# Designing a nanobody against an OB domain-containing protein

The target, an OB domain-containing protein: MTDSKNSMKRLPAVEKQISTIDSKSDVRVRILGTVIGNDNNSIMIDDGSGKAEVLFESPIEYIKEGQFIRIITRILPTISGFRCQGECIQVLEDFDIKLYKDSRNIISR

The starting nanobody, numbered sequentially along its chain: QVQLQESGGGLVQAGGSLRLSCAVSGITVSSSVMYWYRQAPGKQRELVAIIFTDGSTLYADSAKGRFTISRDNTKNTVYLQMDNLKPEDTAVYYCNAVNGGGRYWGQGTQVTVSS

Predicted complex (target, then binder):
Amino acid sequence: MTDSKNSMKRLPAVEKQISTIDSKSDVRVRILGTVIGNDNNSIMIDDGSGKAEVLFESPIEYIKEGQFIRIITRILPTISGFRCQGECIQVLEDFDIKLYKDSRNIISR
Amino acid sequence: QVQLQESGGGLVQAGGSLRLSCAVSGITVSSSVMYWYRQAPGKQRELVAIIFTDGSTLYADSAKGRFTISRDNTKNTVYLQMDNLKPEDTAVYYCNAVNGGGRYWGQGTQVTVSS
């Protein structure tokens, strides 16, 4: 029989504006913004407060410039500030011309 | 309170031009990602153009070479210059802003292009 377990083992991502990220205290953050660039394994996101480069281990080819997305990223301190190590991306709004009012472009939220 | 107000729409003959304006209050356009969308009757809303906080721009294929997004930070206003208009450009045009993770919409302005 299955045991009843109520545990959350992942560290939660804290929602942040890019300008408010503190490399000394922030470990994992959730950023909402617009894709300004996608070059190989690097996604540049602009949330209005600032821009952040988020690096992934492999290219994320389905992400296009202009999409509104949510990124979960680790914040890794560096000498000059911090580096964003991307963990996952969720497309919140698709700019493709095939978008309708149906649930295809709002799947998984 | 954030407010986006579009203006400059109207009726124009094919091949003509219009300039849309989006006057913004409550947030600063230079600290926002600004969008133009459009929606024709019975169709899904579609992207037309983006201007990012650094001033760089992105256009939908249907708008490239004909439309130009710009902004005037001193007037806190975003523009869409639309040239060589076609009947398929007929739609309600919406201004939209992303600022600090929030997203705000205008009420739209009607553009009608007659053949």
């Amino acid at each position: 029989m299955t045991d009843s377990k109520n545990s959350m083992k992942r560290l939660p991502a804290v929602e942040k504006q890019i300008s408010t990220i503190d490399s000394k205290s922030d470990v994992r953050v959730r950023i909402l913004g617009t894709v300004i660039g996608n070059d190989n394994n690097s996604i540049m996101i602009d949330d209005g407060s600032g821009k952040a480069e988020v690096l992934f281990e492999s290219p994320i080819e389905y992400i296009k410039e202009g999409q509104f997305i949510r990124i979960i990223t680790r914040i890794l301190p560096t000498i000059s500030g911090f580096r964003c190590q991307g963990e996952c991306i969720q497309v919140l709004e698709d700019f493709d011309i095939k978008l309708y009012k149906d649930s295809r472009n709002i799947i998984s939220r | 309170q954030v407010q986006l107000q579009e203006s400059g729409g109207g009726l124009v003959q094919a091949g003509g031009s219009l300039r849309l304006s989006c006057a913004v209050s409550g947030i600063t356009v230079s600290s926002s990602v600004m969008y133009w969308y459009r929606q024709a009757p019975g169709k899904q809303r579609e992207l037309v153009a983006i201007i990012f906080t650094d001033g760089s721009t992105l256009y939908a294929d249907s708008a490239k070479g004909r439309f130009t997004i710009s902004r005037d930070n001193t007037k806190n206003t975003v523009y869409l210059q639309m040239d060589n208009l076609k009947p398929e450009d007929t739609a309600v045009y919406y201004c939209n802003a992303v600022n600090g993770g929030g997203r705000y919409w205008g009420q739209g302005t009607q553009v009608t292009v007659s053949s």

All structures and binding outcomes here are computational predictions, and none has been measured.

## The CDR loops and the target's strands and loops

Up, down, or flat: predicted binding after S31A+F52L+L58Y?

Down, far below the starting design, which remains the running best. In the starting binder's CDR2, F52 rests against target T34, V35, I36 and D46, and L58 against target E65, while S31 in CDR1 only grazes target G48 and S49. The variant has no reliable bound model. Leucine may cover too little of the ring's patch, but that swap is not isolated.

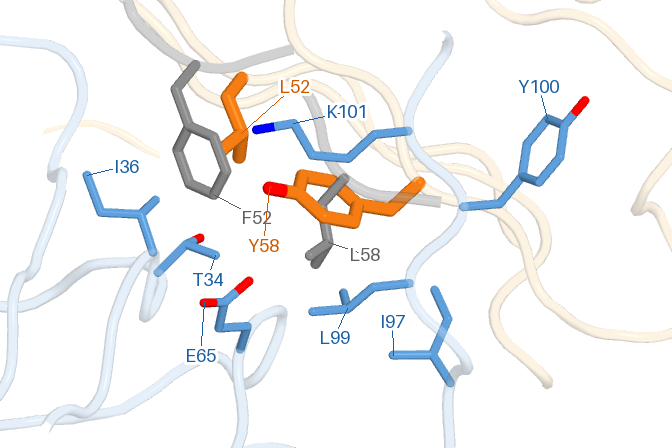
F52L+L58Y with target T34, I36 and E65, showing old side chains in gray, new ones in orange and target residues in blue. Each close-up shows one of several predicted models, with close polar atoms joined by dashes; the text counts only contacts that most of the models share.

Evaluate S31F+L58V+G100N: is the predicted binder better, worse, or equivalent?

Much worse. Binder G100 in CDR3 normally hydrogen-bonds through its backbone to target Q17 and the backbone of target D47. The variant adds bulk there and at position 31, and shortens the side chain facing target E65. It cannot be placed with confidence, so the cause stays open.

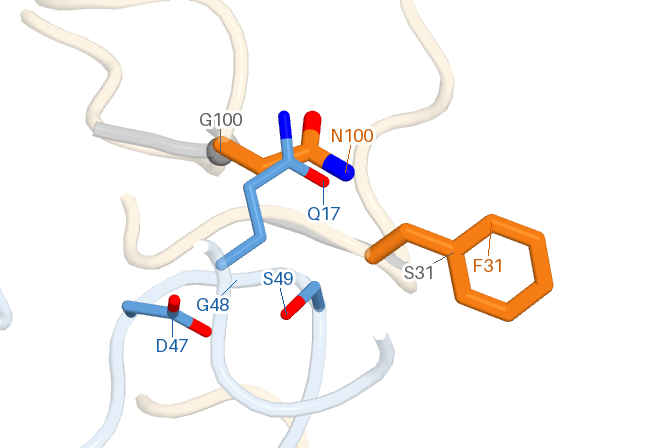
G100N+S31F laid onto the earlier pose, with target Q17, D47, G48 and S49.

Is S31L+G100S+R103W predicted to strengthen the binder's hold on the target?

No, predicted binding gets much weaker. Binder R103 in CDR3 forms a salt bridge with target E93, which uncharged tryptophan cannot replace. That is a plausible cost, though no dependable complex emerges and the other swaps may contribute.

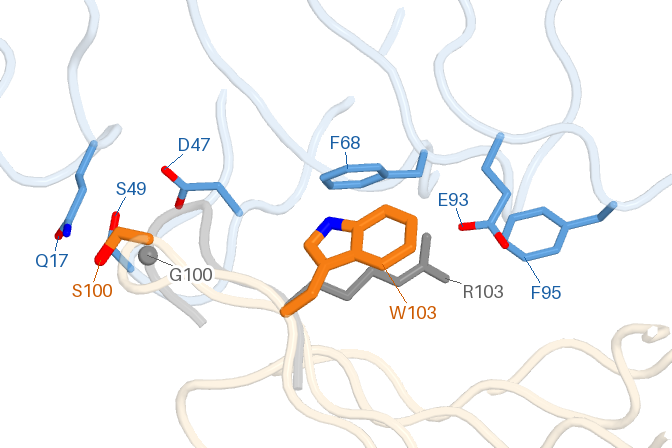
R103W+G100S on the earlier pose, with target Q17, D47, F68 and E93.

Does modelled binding go up, down, or stay flat after V33R+D54M+L58Y?

Sharply down. Binder V33 in CDR1 sits against target T34 and D46, and binder D54 in CDR2 pairs with target K51. Arginine may be too long for the valine's space, and methionine lacks the charge that attracts lysine. Without a credible bound structure, both explanations are inferences.

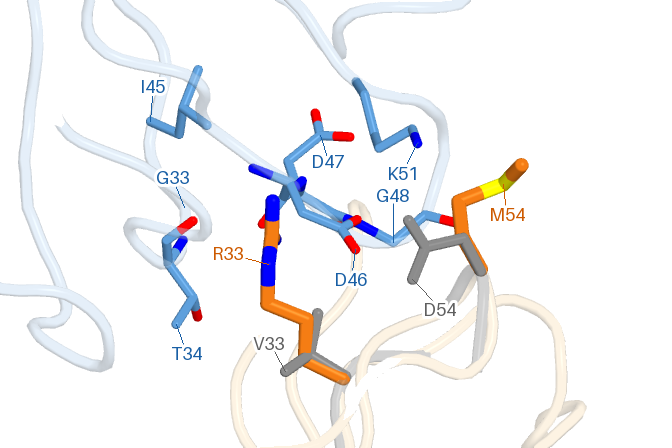
V33R+D54M on the earlier pose, with target T34, D46 and K51.

Evaluate G100D alone: better, worse, or equivalent in the prediction?

Far worse. This single swap, where the binder's backbone meets target Q17 and D47, is enough to leave no convincing complex. A likely reason is that the new carboxylate is repelled by target D47.

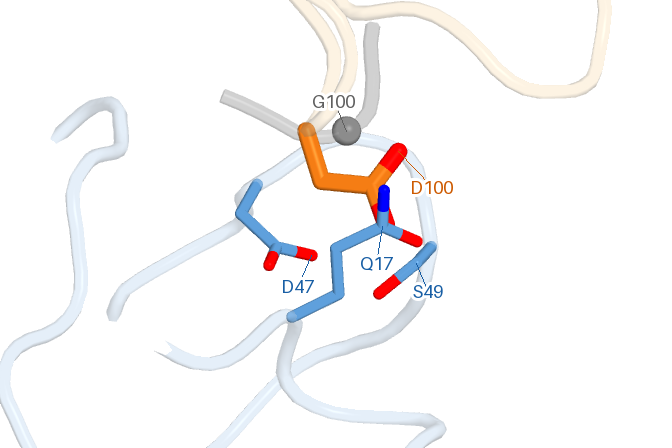
G100D on the earlier pose, with target Q17, D47 and S49.

Does D54S+G100I+R103S strengthen the computed hold on the target?

No, it weakens greatly. Serines cannot keep the salt bridges to target K51 and E93, and branched isoleucine may disturb the backbone pairing with target D47. The variant finds no trustworthy placement, and these costs cannot be separated.

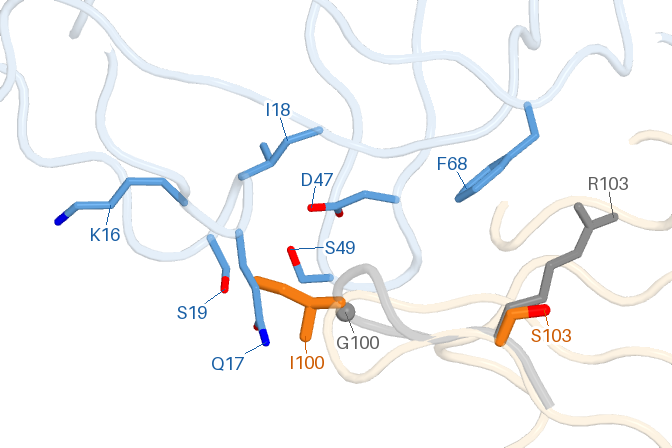
G100I+R103S on the earlier pose, with target Q17, D47 and F68.

Up, down, or flat: expected binding after I50V+N99E+G101E?

Down, by a wide margin. Binder I50 in CDR2 lies against target G66, while N99 and G101 in CDR3 both brush target D47. Glutamates near that aspartate could be repelled, and valine may fall short of target G66. No reliable complex is available to check either idea.

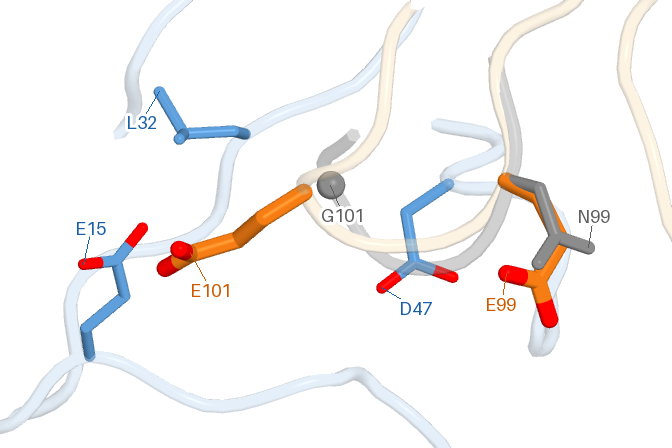
G101E+N99E on the earlier pose, with target E15, L32 and D47.

## CDR1 beside target G48 and T34

Evaluate S31G: is the modelled binder better, worse, or equivalent?

Equivalent. Glycine skims target G48 and S49 just as serine does, suggesting that the serine side chain contributes little. A hydrogen bond appears between binder D61 and target Y100 without evident benefit, and the starting design stays the running best.

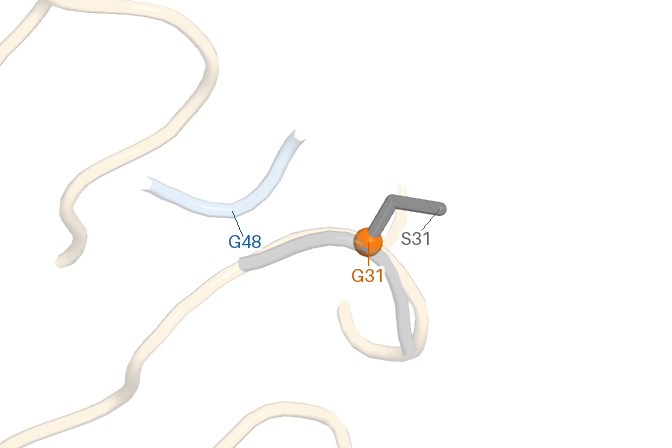
S31G beside target G48, with the old binder laid onto the new pose.

Does Y35H strengthen the binder's predicted grip?

Yes, greatly. At this CDR1 position, tyrosine both hydrogen-bonds to target T34 and presses against it. Histidine keeps only the hydrogen bond, and binder V98 gains contact with target D47. The smaller ring may let neighboring residues settle closer. Y35H is carried forward as the running best.

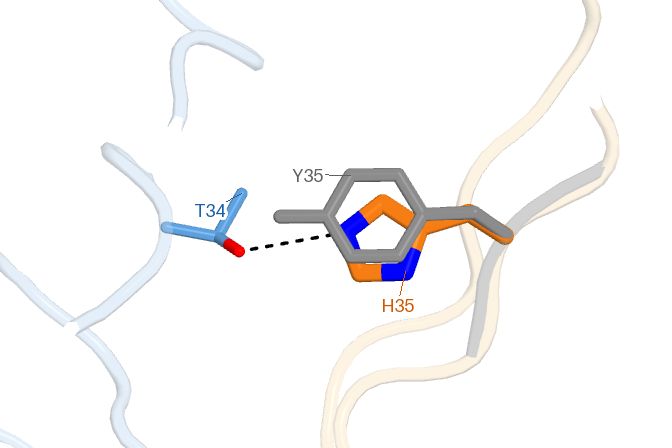
Y35H beside target T34, with the old binder laid onto the new pose.

## CDR3 and its neighbors, from target Q17 to E93

Up, down, or flat: computed binding after R103P?

Steeply down from the running best. Binder R103 now lies against target F68 as well as pairing with target E93. Proline keeps the F68 contact but loses the salt bridge, and binder V98 loses its packing with target D47. The charge appears important, although proline may also distort the loop.

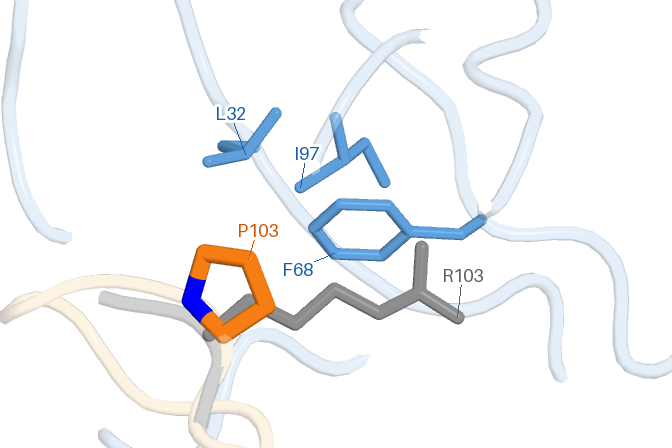
R103P with target L32, F68 and I97, the old binder laid onto the new pose.

Evaluate S32R+N99V+G100M: a better, worse, or equivalent predicted binder?

A much worse one. In the running best, S32 in CDR1 and N99 lightly touch target G48 and D47 respectively, and G100 pairs backbones with target D47. Long side chains might crowd this target loop, but the variant's placement is too uncertain to tell.

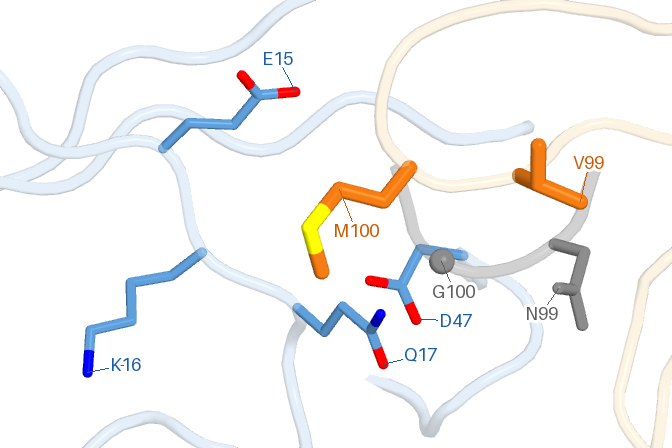
G100M+N99V on the earlier pose, with target E15, K16, Q17 and D47.

Is G101F expected to strengthen how the binder holds the target?

No, predicted binding gets weaker. Binder G101 makes only glancing contact with target Q17, whereas phenylalanine lies firmly against it. That added contact does not explain the loss; perhaps the loop benefits from glycine's flexibility.

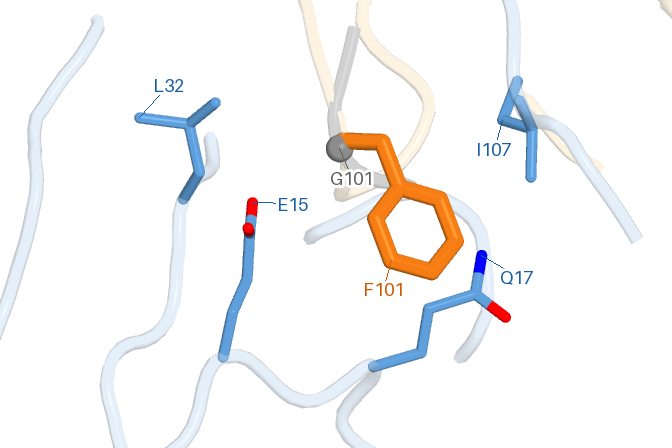
G101F with target E15, Q17 and L32, the old binder laid onto the new pose.

Up, down, or flat: modelled binding after S31I+S56Q+N99R?

Far down. Binder position 31 still only grazes target G48 and S49. Position 56 in CDR2, previously without a stable partner, gains a hydrogen bond to target K101. Binder R99 skims target Q17, G48 and S49 in addition to D47, without gripping any. These contacts leave the drop unexplained.

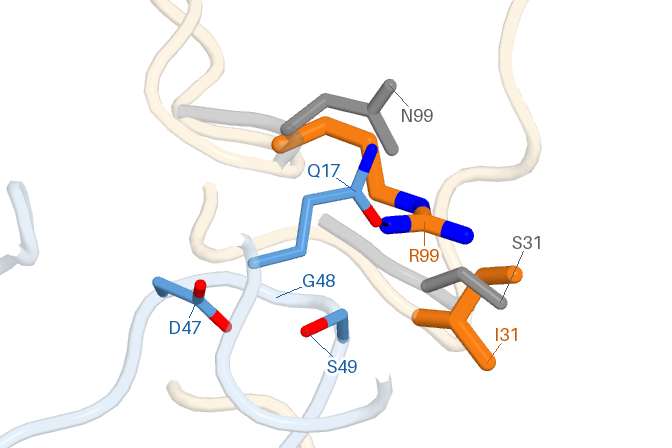
N99R+S31I with target Q17, D47, G48 and S49.

Evaluate H35G+V98R+G100H: is the computed binder better, worse, or equivalent?

Better, and all three swaps enter the running best. Binder V98 in CDR3 leans on target D47 and F68. Its replacement, arginine, keeps the F68 contact, lies along target T34, hydrogen-bonds to T34 and the backbone of target G66, and forms a salt bridge with target E93. Binder H100 preserves the backbone pairing with target D47, adds a hydrogen bond to target Q17, and rests against both.

Binder G35 gives up the histidine's bond to target T34, possibly clearing room for arginine to take over. No swap can be credited alone, but position 100 evidently can accept a side chain in this setting.

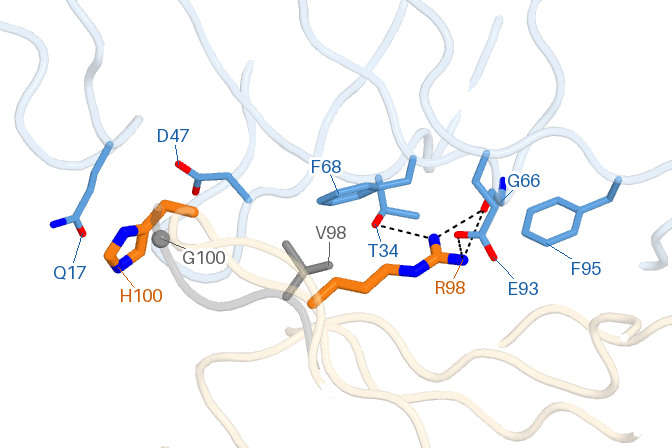
V98R+G100H with target Q17, T34, D47, G66, F68 and E93.

## CDR2 and CDR3 around target T34, D46 and D47

Does F52Y+G55L+L58F strengthen the modelled hold on the target?

No, it becomes far weaker. Binder F52 gains a hydroxyl at a partly nonpolar patch including target V35 and I36, and the residue facing target E65 grows. Binder G55 has no lasting target contact but may help CDR2 turn. With no credible complex, any of these swaps could be responsible.

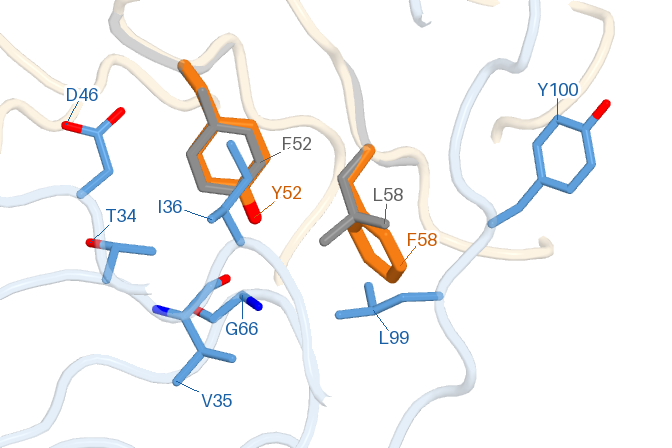
F52Y+L58F on the earlier pose, with target T34, V35, I36 and D46.

Up, down, or flat: predicted binding after F52L+D54N+N99V?

Down, heavily. Binder L52 only brushes target T34 and I36, N54 loses the salt bridge to target K51, and V99 keeps just a faint touch on target D47. The binder shifts: its T53 loses packing and a backbone hydrogen bond with target D46, and its R98 no longer lies along target T34. The ring and the acid may together keep CDR2 seated, though neither is tested alone.

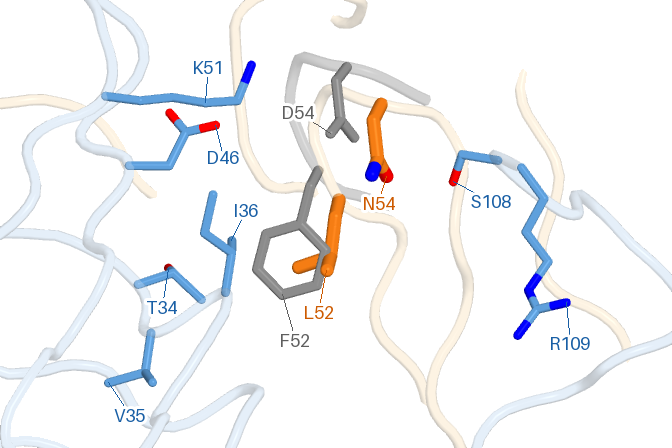
F52L+D54N with target T34, V35, I36, D46 and K51.

Evaluate R98V+H100P+G102E: is the expected binder better, worse, or equivalent?

Worse, so the running best stands. Binder V98 retains contact with target F68 but none of arginine's polar bonds. Binder P100 lies against target Q17, D47, G48 and S49 yet loses histidine's hydrogen bonds, consistent with proline having no donor. Binder E102 loses glycine's light contact with target L32 and F68, and the pose moves. Packing seems not to compensate for the lost polar bonds.

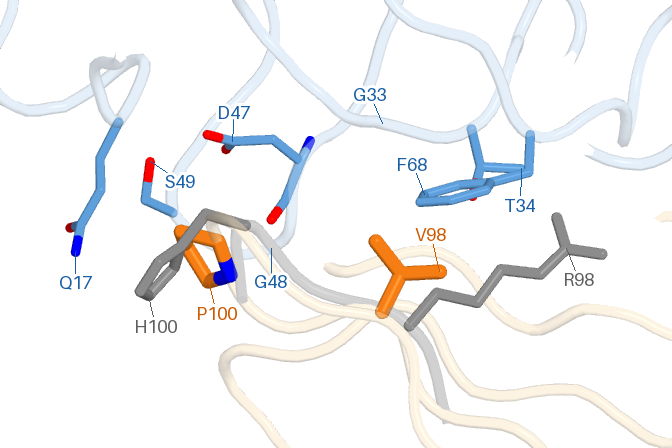
R98V+H100P with target Q17, T34, D47 and F68.

## The whole interface

The overall best design carries Y35G+V98R+G100H relative to the start. It is predicted to bind far better than the starting nanobody, with a confidently modelled interface.

Its sequence: QVQLQESGGGLVQAGGSLRLSCAVSGITVSSSVMGWYRQAPGKQRELVAIIFTDGSTLYADSAKGRFTISRDNTKNTVYLQMDNLKPEDTAVYYCNARNHGGRYWGQGTQVTVSS

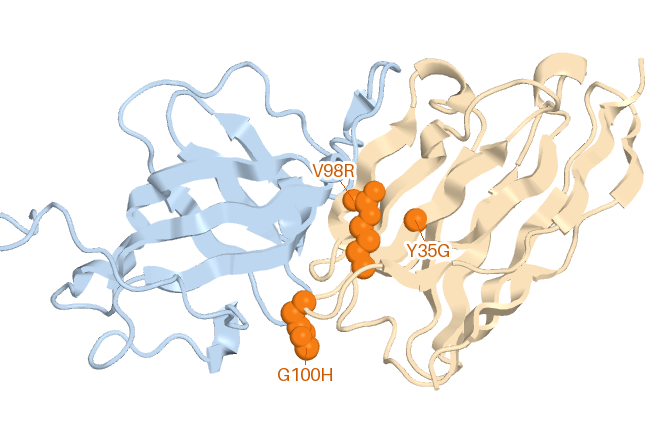
The final complex, with the target pale blue, the binder pale orange and the side chains that differ from the start as orange spheres.

The predictions favor a binder that combines close packing with matched charges. In CDR2, that means aromatic F52 over target T34, V35, I36 and D46, hydrogen-bonding T53 at target D46, and acidic D54 opposite target K51. Binder V33, I50 and L58 supply nonpolar packing, and framework Y37 meets target E93 and F95. These preferences rest on modelled contacts and combined swaps.

In CDR3, the predictions favor arginines at 98 and 103, reaching across target F68 to E93, and a residue at 100 that keeps the backbone bond to target D47. R98 and H100 are supported only as a set with G35. Position 35 fares better with less bulk than tyrosine, and position 31 tolerates glycine.

The predictions disfavor aspartate at binder position 100, phenylalanine at 101 and proline at 103. More tentatively, they argue against other acids near target D47 and against replacing binder F52 or D54.